How does a small helical protein grip a surface where greasy and charged side chains lie close together? The chosen site on the growth inhibitor PemK, from Burkholderiaceae, mixes isoleucines and valines with arginines and acidic residues, so a binder must cover hydrocarbon without stranding a charge.

The target: MDDGIPEAGEVWWVQLAPTMGAEQSGKRPFLVISPKAVNGVIHRVIGVTISRTNHEWQTEIPLSTLPEPCVAQADQIRSVDIEARNAEFRGHKVTEAELESVREAVRPLIGL

The starting minibinder, 69 residues long: SREAMLERFKKYGDPGVSAEETLVAVALVLALAKRDKEEVAKLKQYVEANPELSSLFPMIDVIEAELNQ

In silico complex, binder last:
């Protein structure tokens, strides 16, 4: 069921906390990079935010699957509780190559 | 950098989830994606040595099961 447990490569719209203190934004597109087997056990997903603003940074990975030009932001890696964040799947998946590129861009940021 | 990531996780983390827990969880996901059994074993040993990270054992169990398929 597509509205169940997120799969790696899926784009979900999630309610993200913007900063310490106050919640200030609506749902944002979020690319899941953690596999479904993990997501179903920990009830959280690991992923990165997607933005329409491309700064041409090395941590930004262009994506082709959404209706508008956008980038995945590897430096915005987060772990989110999918139920608490009212996560919504709208049917978009990135390619396997795009998913791999995002995962590889995250690795050096955490010391790998 | 690792330090920059930890600082970010402290700012934006969910209640009850420490920055280090998030960092290790990300490392586990990346290790699974590459099917790197040695890295998963190292991360498991790290979690075993740090009781504050014990919440990660269910995730490690699933990852080990996936790697043994």

Every structure and binding outcome here is computed, and none is measured. Each mutant is built on and compared with the template, the top design up to that point.

## Positions 5, 14, 21 and 33

Does p.Met5Lys/p.Asp14Glu/p.Glu21Leu/p.Ala33Gly improve complementarity with the target? No, predicted binding worsens, and the template stays. Binder Lys5 hydrogen-bonds to the target backbone at Gly111 but gives up methionine's packing against Asp75, Ile77, Leu109 and Ile110. Glu14 keeps the salt bridge to target Arg85, Leu21 makes no lasting contact, and Gly33 only grazes target Arg103. Lost nonpolar contact may be the cost, though no mutation is isolated.

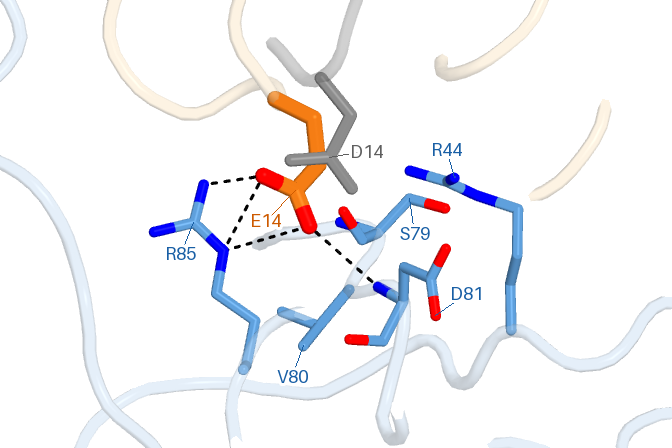
Binder p.Asp14Glu near target Arg44, Asp81 and Arg85, with the old side chain gray, the new one orange and the target's residues blue. The close-ups each come from a single predicted structure, whose polar contacts are dashed; the description keeps to bonds found in a majority of the models.

## Positions 29 and 58

Does p.Val29Met/p.Pro58Gln help or hurt? It is predicted to hurt, and is dropped. Binder Met29 adds target Ile33 to valine's partners, Ser34, Pro35 and Ile46, while Gln58 settles against target Val41. Elsewhere, binder Tyr12 loses its backbone hydrogen bond to target Arg78, and binder Leu30 leaves target Ile110.

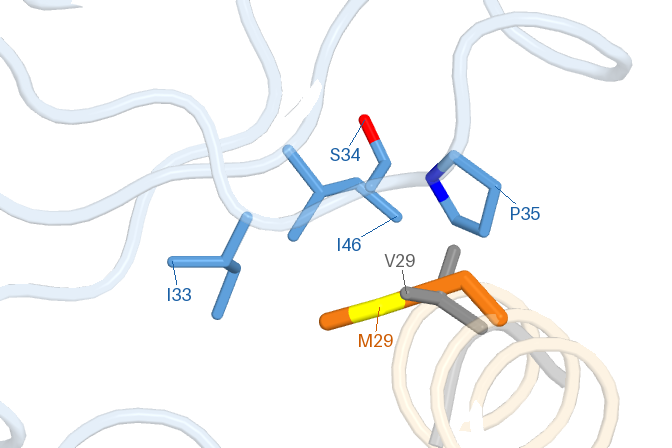
Binder p.Val29Met beside target Ile33, Ser34, Pro35 and Ile46.

## Position 29 alone

Weaker or stronger: the binder with only p.Val29Met? Weaker, by prediction, so valine stays. Methionine again reaches target Ile33, while binder Met5 slips off target Asp75. The contacts explain little, but a long, flexible chain may suit this spot less well than a compact, branched one.

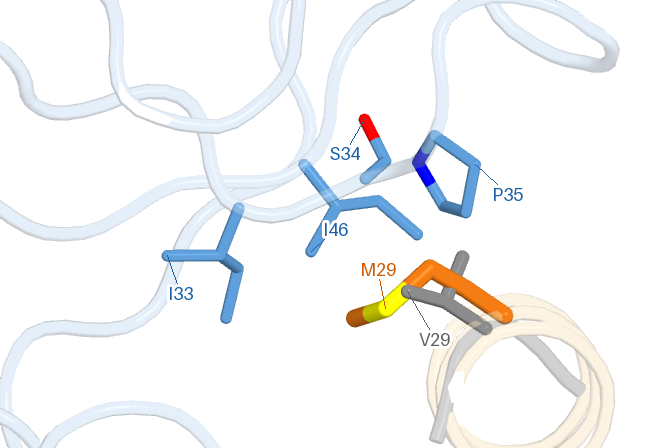
Binder p.Val29Met as a lone mutation, with target Ile33, Ser34, Pro35 and Ile46.

## Position 39

Is p.Glu39Ile an upgrade? Yes, a predicted upgrade, and it becomes the template. Glu39, in the binder's third helix, only brushes target Leu112, and isoleucine makes no consistent target contact. New packing therefore does not explain the gain. Removing a charge near a nonpolar residue, or steadying the binder's fold, might.

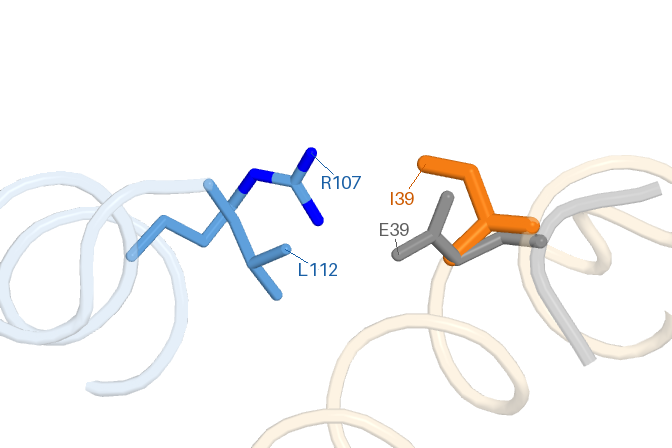
Binder p.Glu39Ile with target Arg107 and Leu112.

## Positions 8, 14, 25 and 27

Does p.Arg8Asn/p.Asp14Tyr/p.Ala25Met/p.Ala27Leu raise, lower or preserve binding? It lowers computed binding and is set aside. Binder Met25 gains contact with target Ile46, and Leu27 with target Ile110 and Leu112. However, the shorter Asn8 loses arginine's hydrogen bonds to target Asp75 and Gln76, and Tyr14 forfeits the salt bridges to target Arg44 and Arg85. The added packing seems not to repay these polar losses.

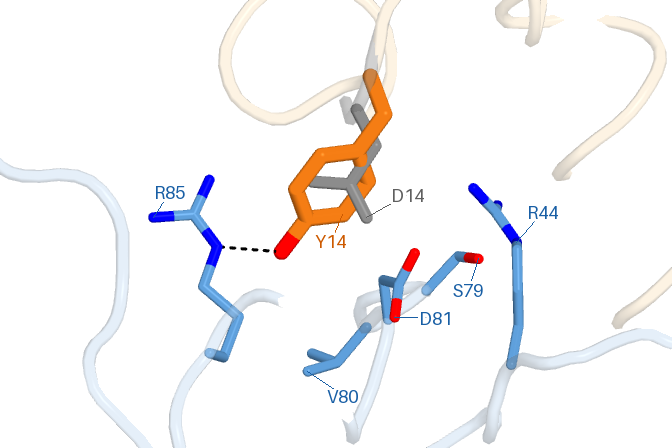
Binder p.Asp14Tyr among target Arg44, Ser79, Val80 and Arg85.

## Positions 1, 5, 29 and 66

Can you tell me whether p.Ser1Thr/p.Met5Val/p.Val29Leu/p.Glu66Tyr improves or worsens binding? It worsens predicted binding greatly and is discarded. The complex cannot be modelled reliably, so the new contacts are unknown. In the template, binder Ser1 skims target Leu109, Met5 lies against target Leu109 and Ile110, Val29 against target Ser34 and Pro35, and Glu66 against target Ala37. Several patches change at once, and the blame cannot be placed.

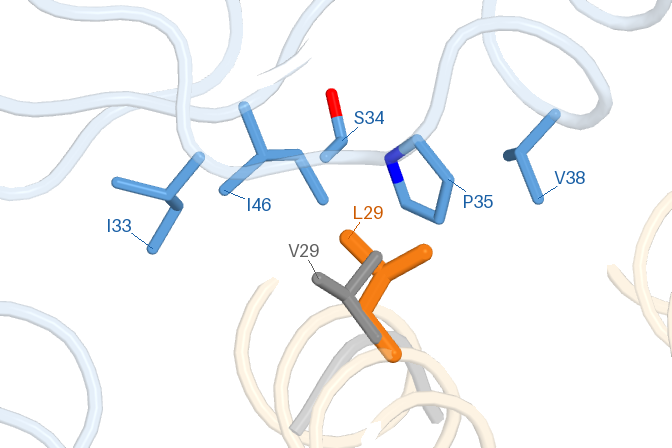
Binder p.Val29Leu with target Ile33, Ser34, Pro35, Val38 and Ile46.

## Positions 9, 26, 29 and 62

Does p.Phe9Leu/p.Val26Leu/p.Val29Ile/p.Val62Ala improve the fit to the target? No, modelled binding worsens, and the template stands. In the binder's second helix, Leu26 trades target Ile46 for Val106, while Ile29 picks up Ile46. The smaller Leu9 nearly loses target Ile77, and Ala62 recedes from target Ala37 and Val41. All these side chains remain nonpolar, which suggests that shape matters as well as greasiness.

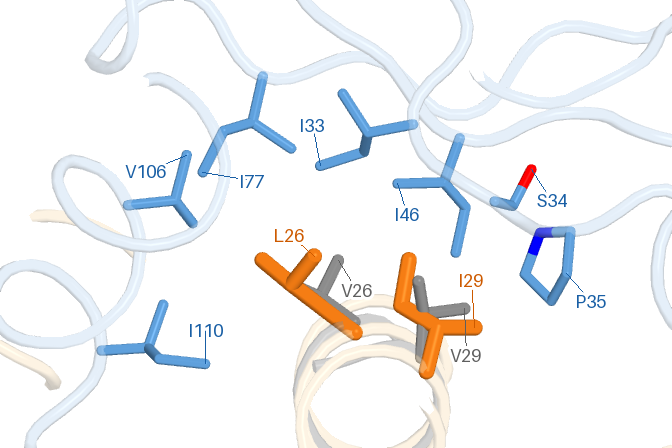
Binder p.Val26Leu/p.Val29Ile facing target Pro35, Ile46, Ile77, Val106 and Ile110.

## Positions 8, 42, 58 and 63

Does p.Arg8Tyr/p.Lys42Arg/p.Pro58Lys/p.Ile63Val help or hurt? It helps in the prediction, and all four mutations enter the template. In the binder's first helix, Tyr8 exchanges arginine's hydrogen bonds to target Asp75 and Gln76 for one to the Ile77 backbone, and rests against Gln76 and Ile77. It also removes a positive charge near target Arg78.

In the fourth helix, Lys58 leans on target Val41, which proline scarcely reaches. Val63 withdraws from target Val38 as binder Val62 takes up that contact. Binder Arg42 makes no regular target contact. Tyr8 is a plausible contributor, but the gain belongs to the set.

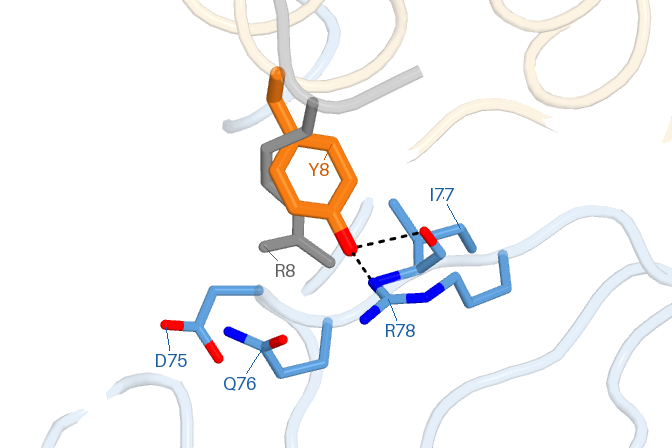
Binder p.Arg8Tyr along target Asp75, Gln76, Ile77 and Arg78.

## Position 62

Weaker or stronger: the binder with p.Val62Leu? Predicted weaker, so valine is kept. Binder Val62 nestles among target Ala37, Val38 and Val41, whereas leucine holds only Val41. Leucine branches farther from the backbone and probably fits this helical surface less snugly despite being larger.

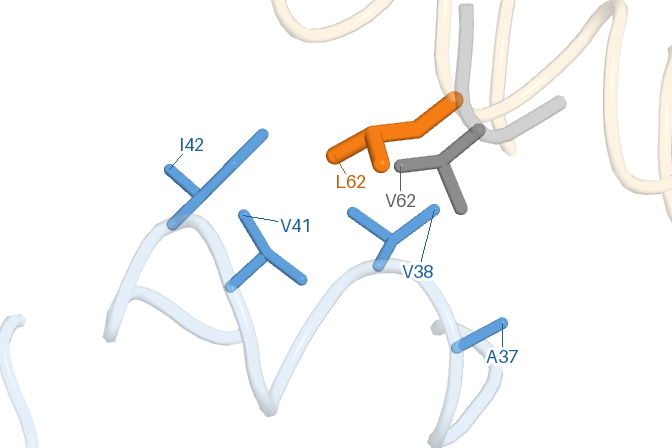
Binder p.Val62Leu against target Ala37, Val38, Val41 and Ile42.

## Positions 9 and 34

Is p.Phe9Leu/p.Lys34Arg an upgrade? No, the prediction makes it more of a sidegrade, and it is not adopted. Binder Leu9 hardly meets target Ile77, but binder Met5 shifts there from Ile110, perhaps compensating. Binder Lys34 forms salt bridges with target Glu100 and Glu104. Arginine keeps only Glu104 and lies against target Arg107, gaining packing at the price of bringing like charges together.

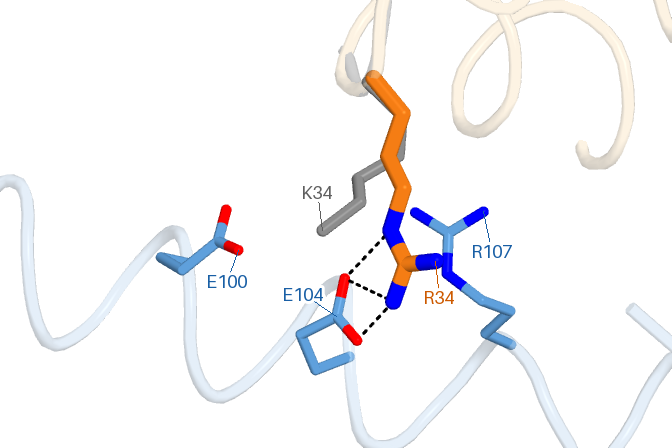
Binder p.Lys34Arg near target Glu100, Glu104 and Arg107.

## Positions 12 and 15

Does p.Tyr12His/p.Pro15Gly raise, lower or preserve binding? It raises predicted binding, and both mutations join the template. Binder His12 lies against target Arg78 just as tyrosine does, and neither residue at loop position 15 keeps contact with the target. Between them, binder Asp14 gains a backbone hydrogen bond to target Arg44. Glycine may free the loop to make that bond, though neither mutation is tested alone.

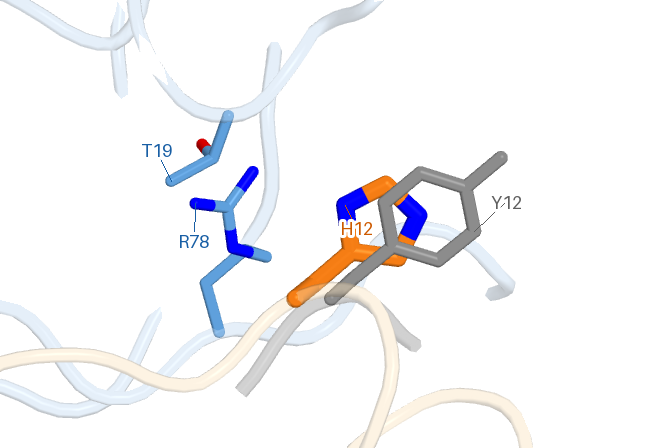
Binder p.Tyr12His with target Thr19 and Arg78.

## Position 39 revisited

Can you tell me whether p.Ile39Leu improves or worsens binding? Neither; it looks neutral in the model, and isoleucine remains. Binder Leu39 sits against target Leu112, which isoleucine only skims. That the closer contact brings no gain fits the idea that shedding glutamate matters more here than packing against the target.

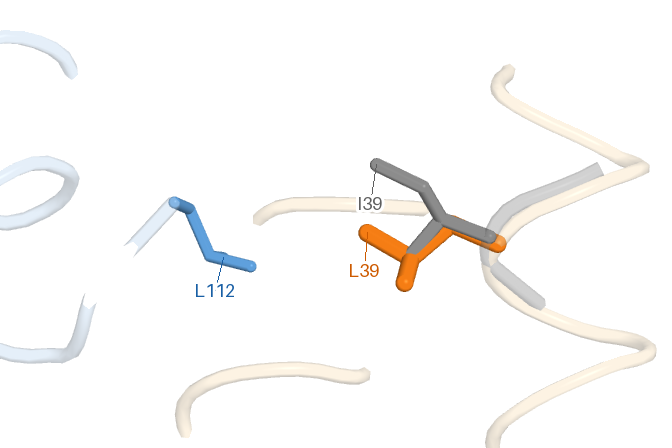
Binder p.Ile39Leu beside target Leu112.

## Position 29 revisited

Does p.Val29Ile improve complementarity at the interface? No, predicted binding is about unchanged, and the template keeps valine. Binder Ile29 retains target Ile33, Ser34 and Pro35 and adds Val38 and Ile46. Like valine, and unlike methionine, it branches next to the backbone, which may be why it is tolerated.

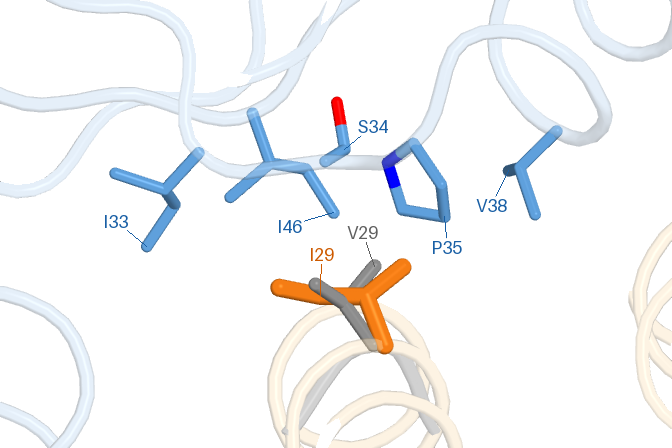
Binder p.Val29Ile with target Ile33, Ser34, Pro35, Val38 and Ile46.

## Position 9

Does p.Phe9Tyr help or hurt? It hurts computed binding and is left out. The binder's ring leaves target Ile77 for Arg78. Binder Met5 also loses target Leu109 and Ile110, and binder Tyr8 loses its hydrogen bond to the target's Ile77 backbone. The added hydroxyl probably sits poorly in this nonpolar spot and unsettles the first helix.

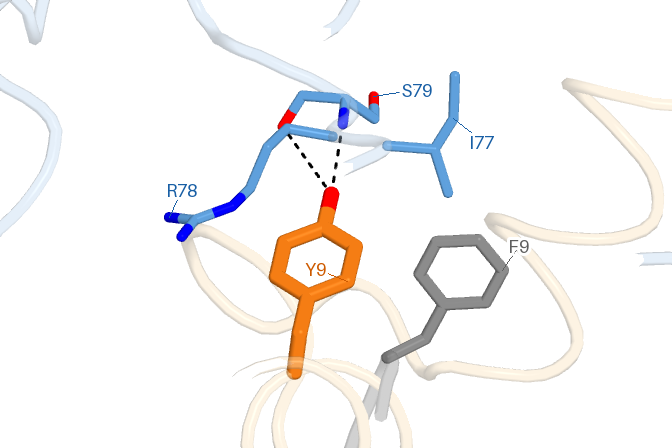
Binder p.Phe9Tyr beside target Ile77, Arg78 and Ser79.

## Positions 14 and 22

Weaker or stronger: the binder with p.Asp14Ser/p.Thr22Val? It is expected to be weaker and is not kept. Binder Ser14 preserves the backbone hydrogen bond to target Arg44 but loses the salt bridges to Arg44 and Arg85 and the hydrogen bond to the Asp81 backbone. Binder Val22 moves closer to target Ser79. The missing carboxylate is the likelier cause, although the mutations are not separated.

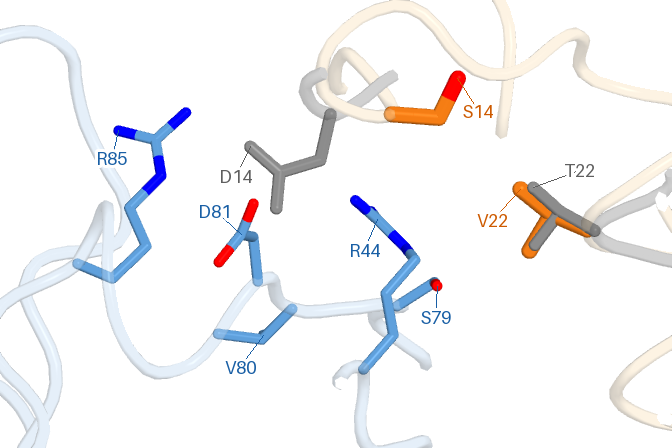
Binder p.Asp14Ser/p.Thr22Val near target Arg44, Ser79, Asp81 and Arg85.

## Positions 9 and 30

Is p.Phe9Glu/p.Leu30Lys an upgrade? No, it is a steep predicted downgrade and is rejected. No trustworthy arrangement of the complex emerges. In the template, binder Phe9 covers target Ile77, and Leu30 lies among target Arg103, Val106, Arg107, Ile110 and Leu112. Both mutations would put charges against hydrocarbon, and lysine would also face arginines, so either could be responsible.

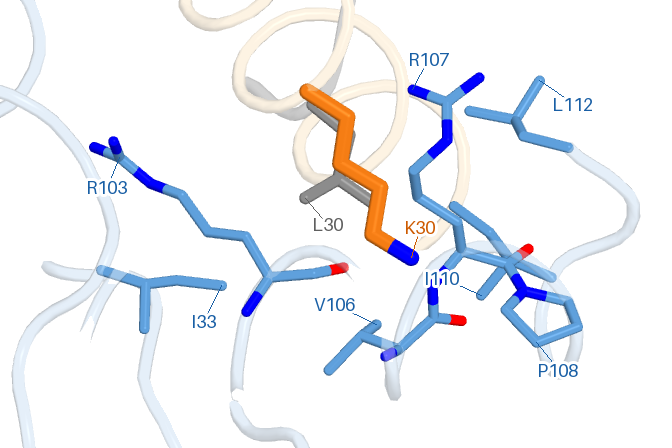
Binder p.Leu30Lys, laid onto the template's pose, among target Arg103, Val106, Arg107, Ile110 and Leu112.

## Positions 8, 23, 29 and 34

Does p.Tyr8Phe/p.Leu23Ile/p.Val29Ile/p.Lys34Arg raise, lower or preserve binding? It sharply lowers predicted binding, so the template stays. Lacking a hydroxyl, binder Phe8 loses the hydrogen bond to the target's Ile77 backbone and touches only Gln76. Binder Ile23 pulls back from target Ile110, while Ile29 and Arg34 repeat their earlier contacts. Since Ile29 is neutral alone and Arg34 appears in a neutral pair, suspicion falls on positions 8 and 23, or on the combination.

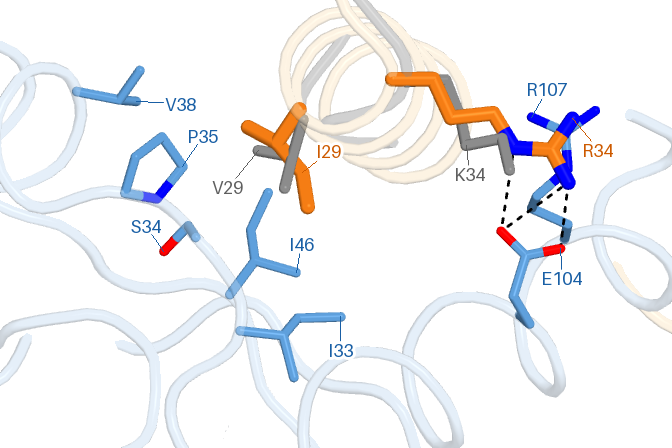
Binder p.Val29Ile/p.Lys34Arg with target Pro35, Val38, Ile46, Glu104 and Arg107.

## The final design

Which design comes out best? The one carrying p.Arg8Tyr/p.Tyr12His/p.Pro15Gly/p.Glu39Ile/p.Lys42Arg/p.Pro58Lys/p.Ile63Val. Its interface is modelled with confidence, and its predicted binding is far better than that of the start.

Its sequence: SREAMLEYFKKHGDGGVSAEETLVAVALVLALAKRDKEIVARLKQYVEANPELSSLFKMIDVVEAELNQ

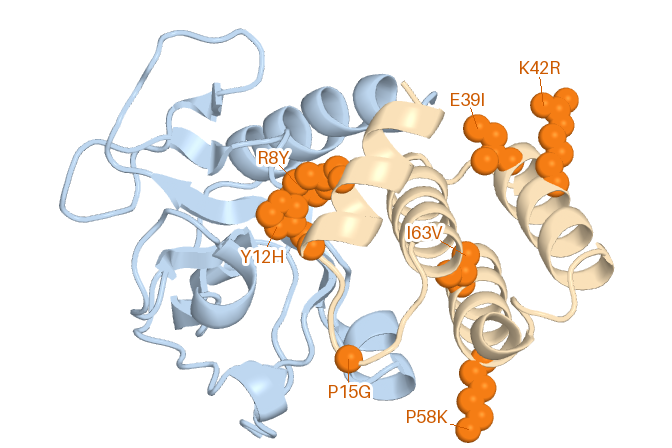
The final complex, with the target pale blue, the binder pale orange and the side chains that differ from the start as orange spheres.

What does this target want from a binder? The predictions favor a closely fitted nonpolar core. Binder Met5, Phe9, Leu23, Val26 and Leu30 cover the patch around target Ile77, Leu109 and Ile110. Binder position 29 suits valine or isoleucine against target Ile33 to Pro35, and Met59 and Val62 meet the target helix around Val38. Just outside the core, binder position 39 does better with isoleucine or leucine than with glutamate.

Around this core, the favored design places polar groups where they have partners. Binder Tyr8 bonds to the target's Ile77 backbone, Asp14 pairs with target Arg44 and Arg85, and Lys34 with target Glu100 and Glu104. Binder His12 rests on target Arg78, with a flexible Gly15 in the adjoining loop. Support for these choices comes from combined mutations.

The clearest things to avoid in the binder are methionine at 29, leucine at 62 and tyrosine at 9, each predicted to weaken binding on its own. Charges in the core, or loss of the Asp14 carboxylate or Tyr8 hydroxyl, also look risky. Touching more of the target is not enough, since the predictions appear to reward the right shape and chemistry for each spot.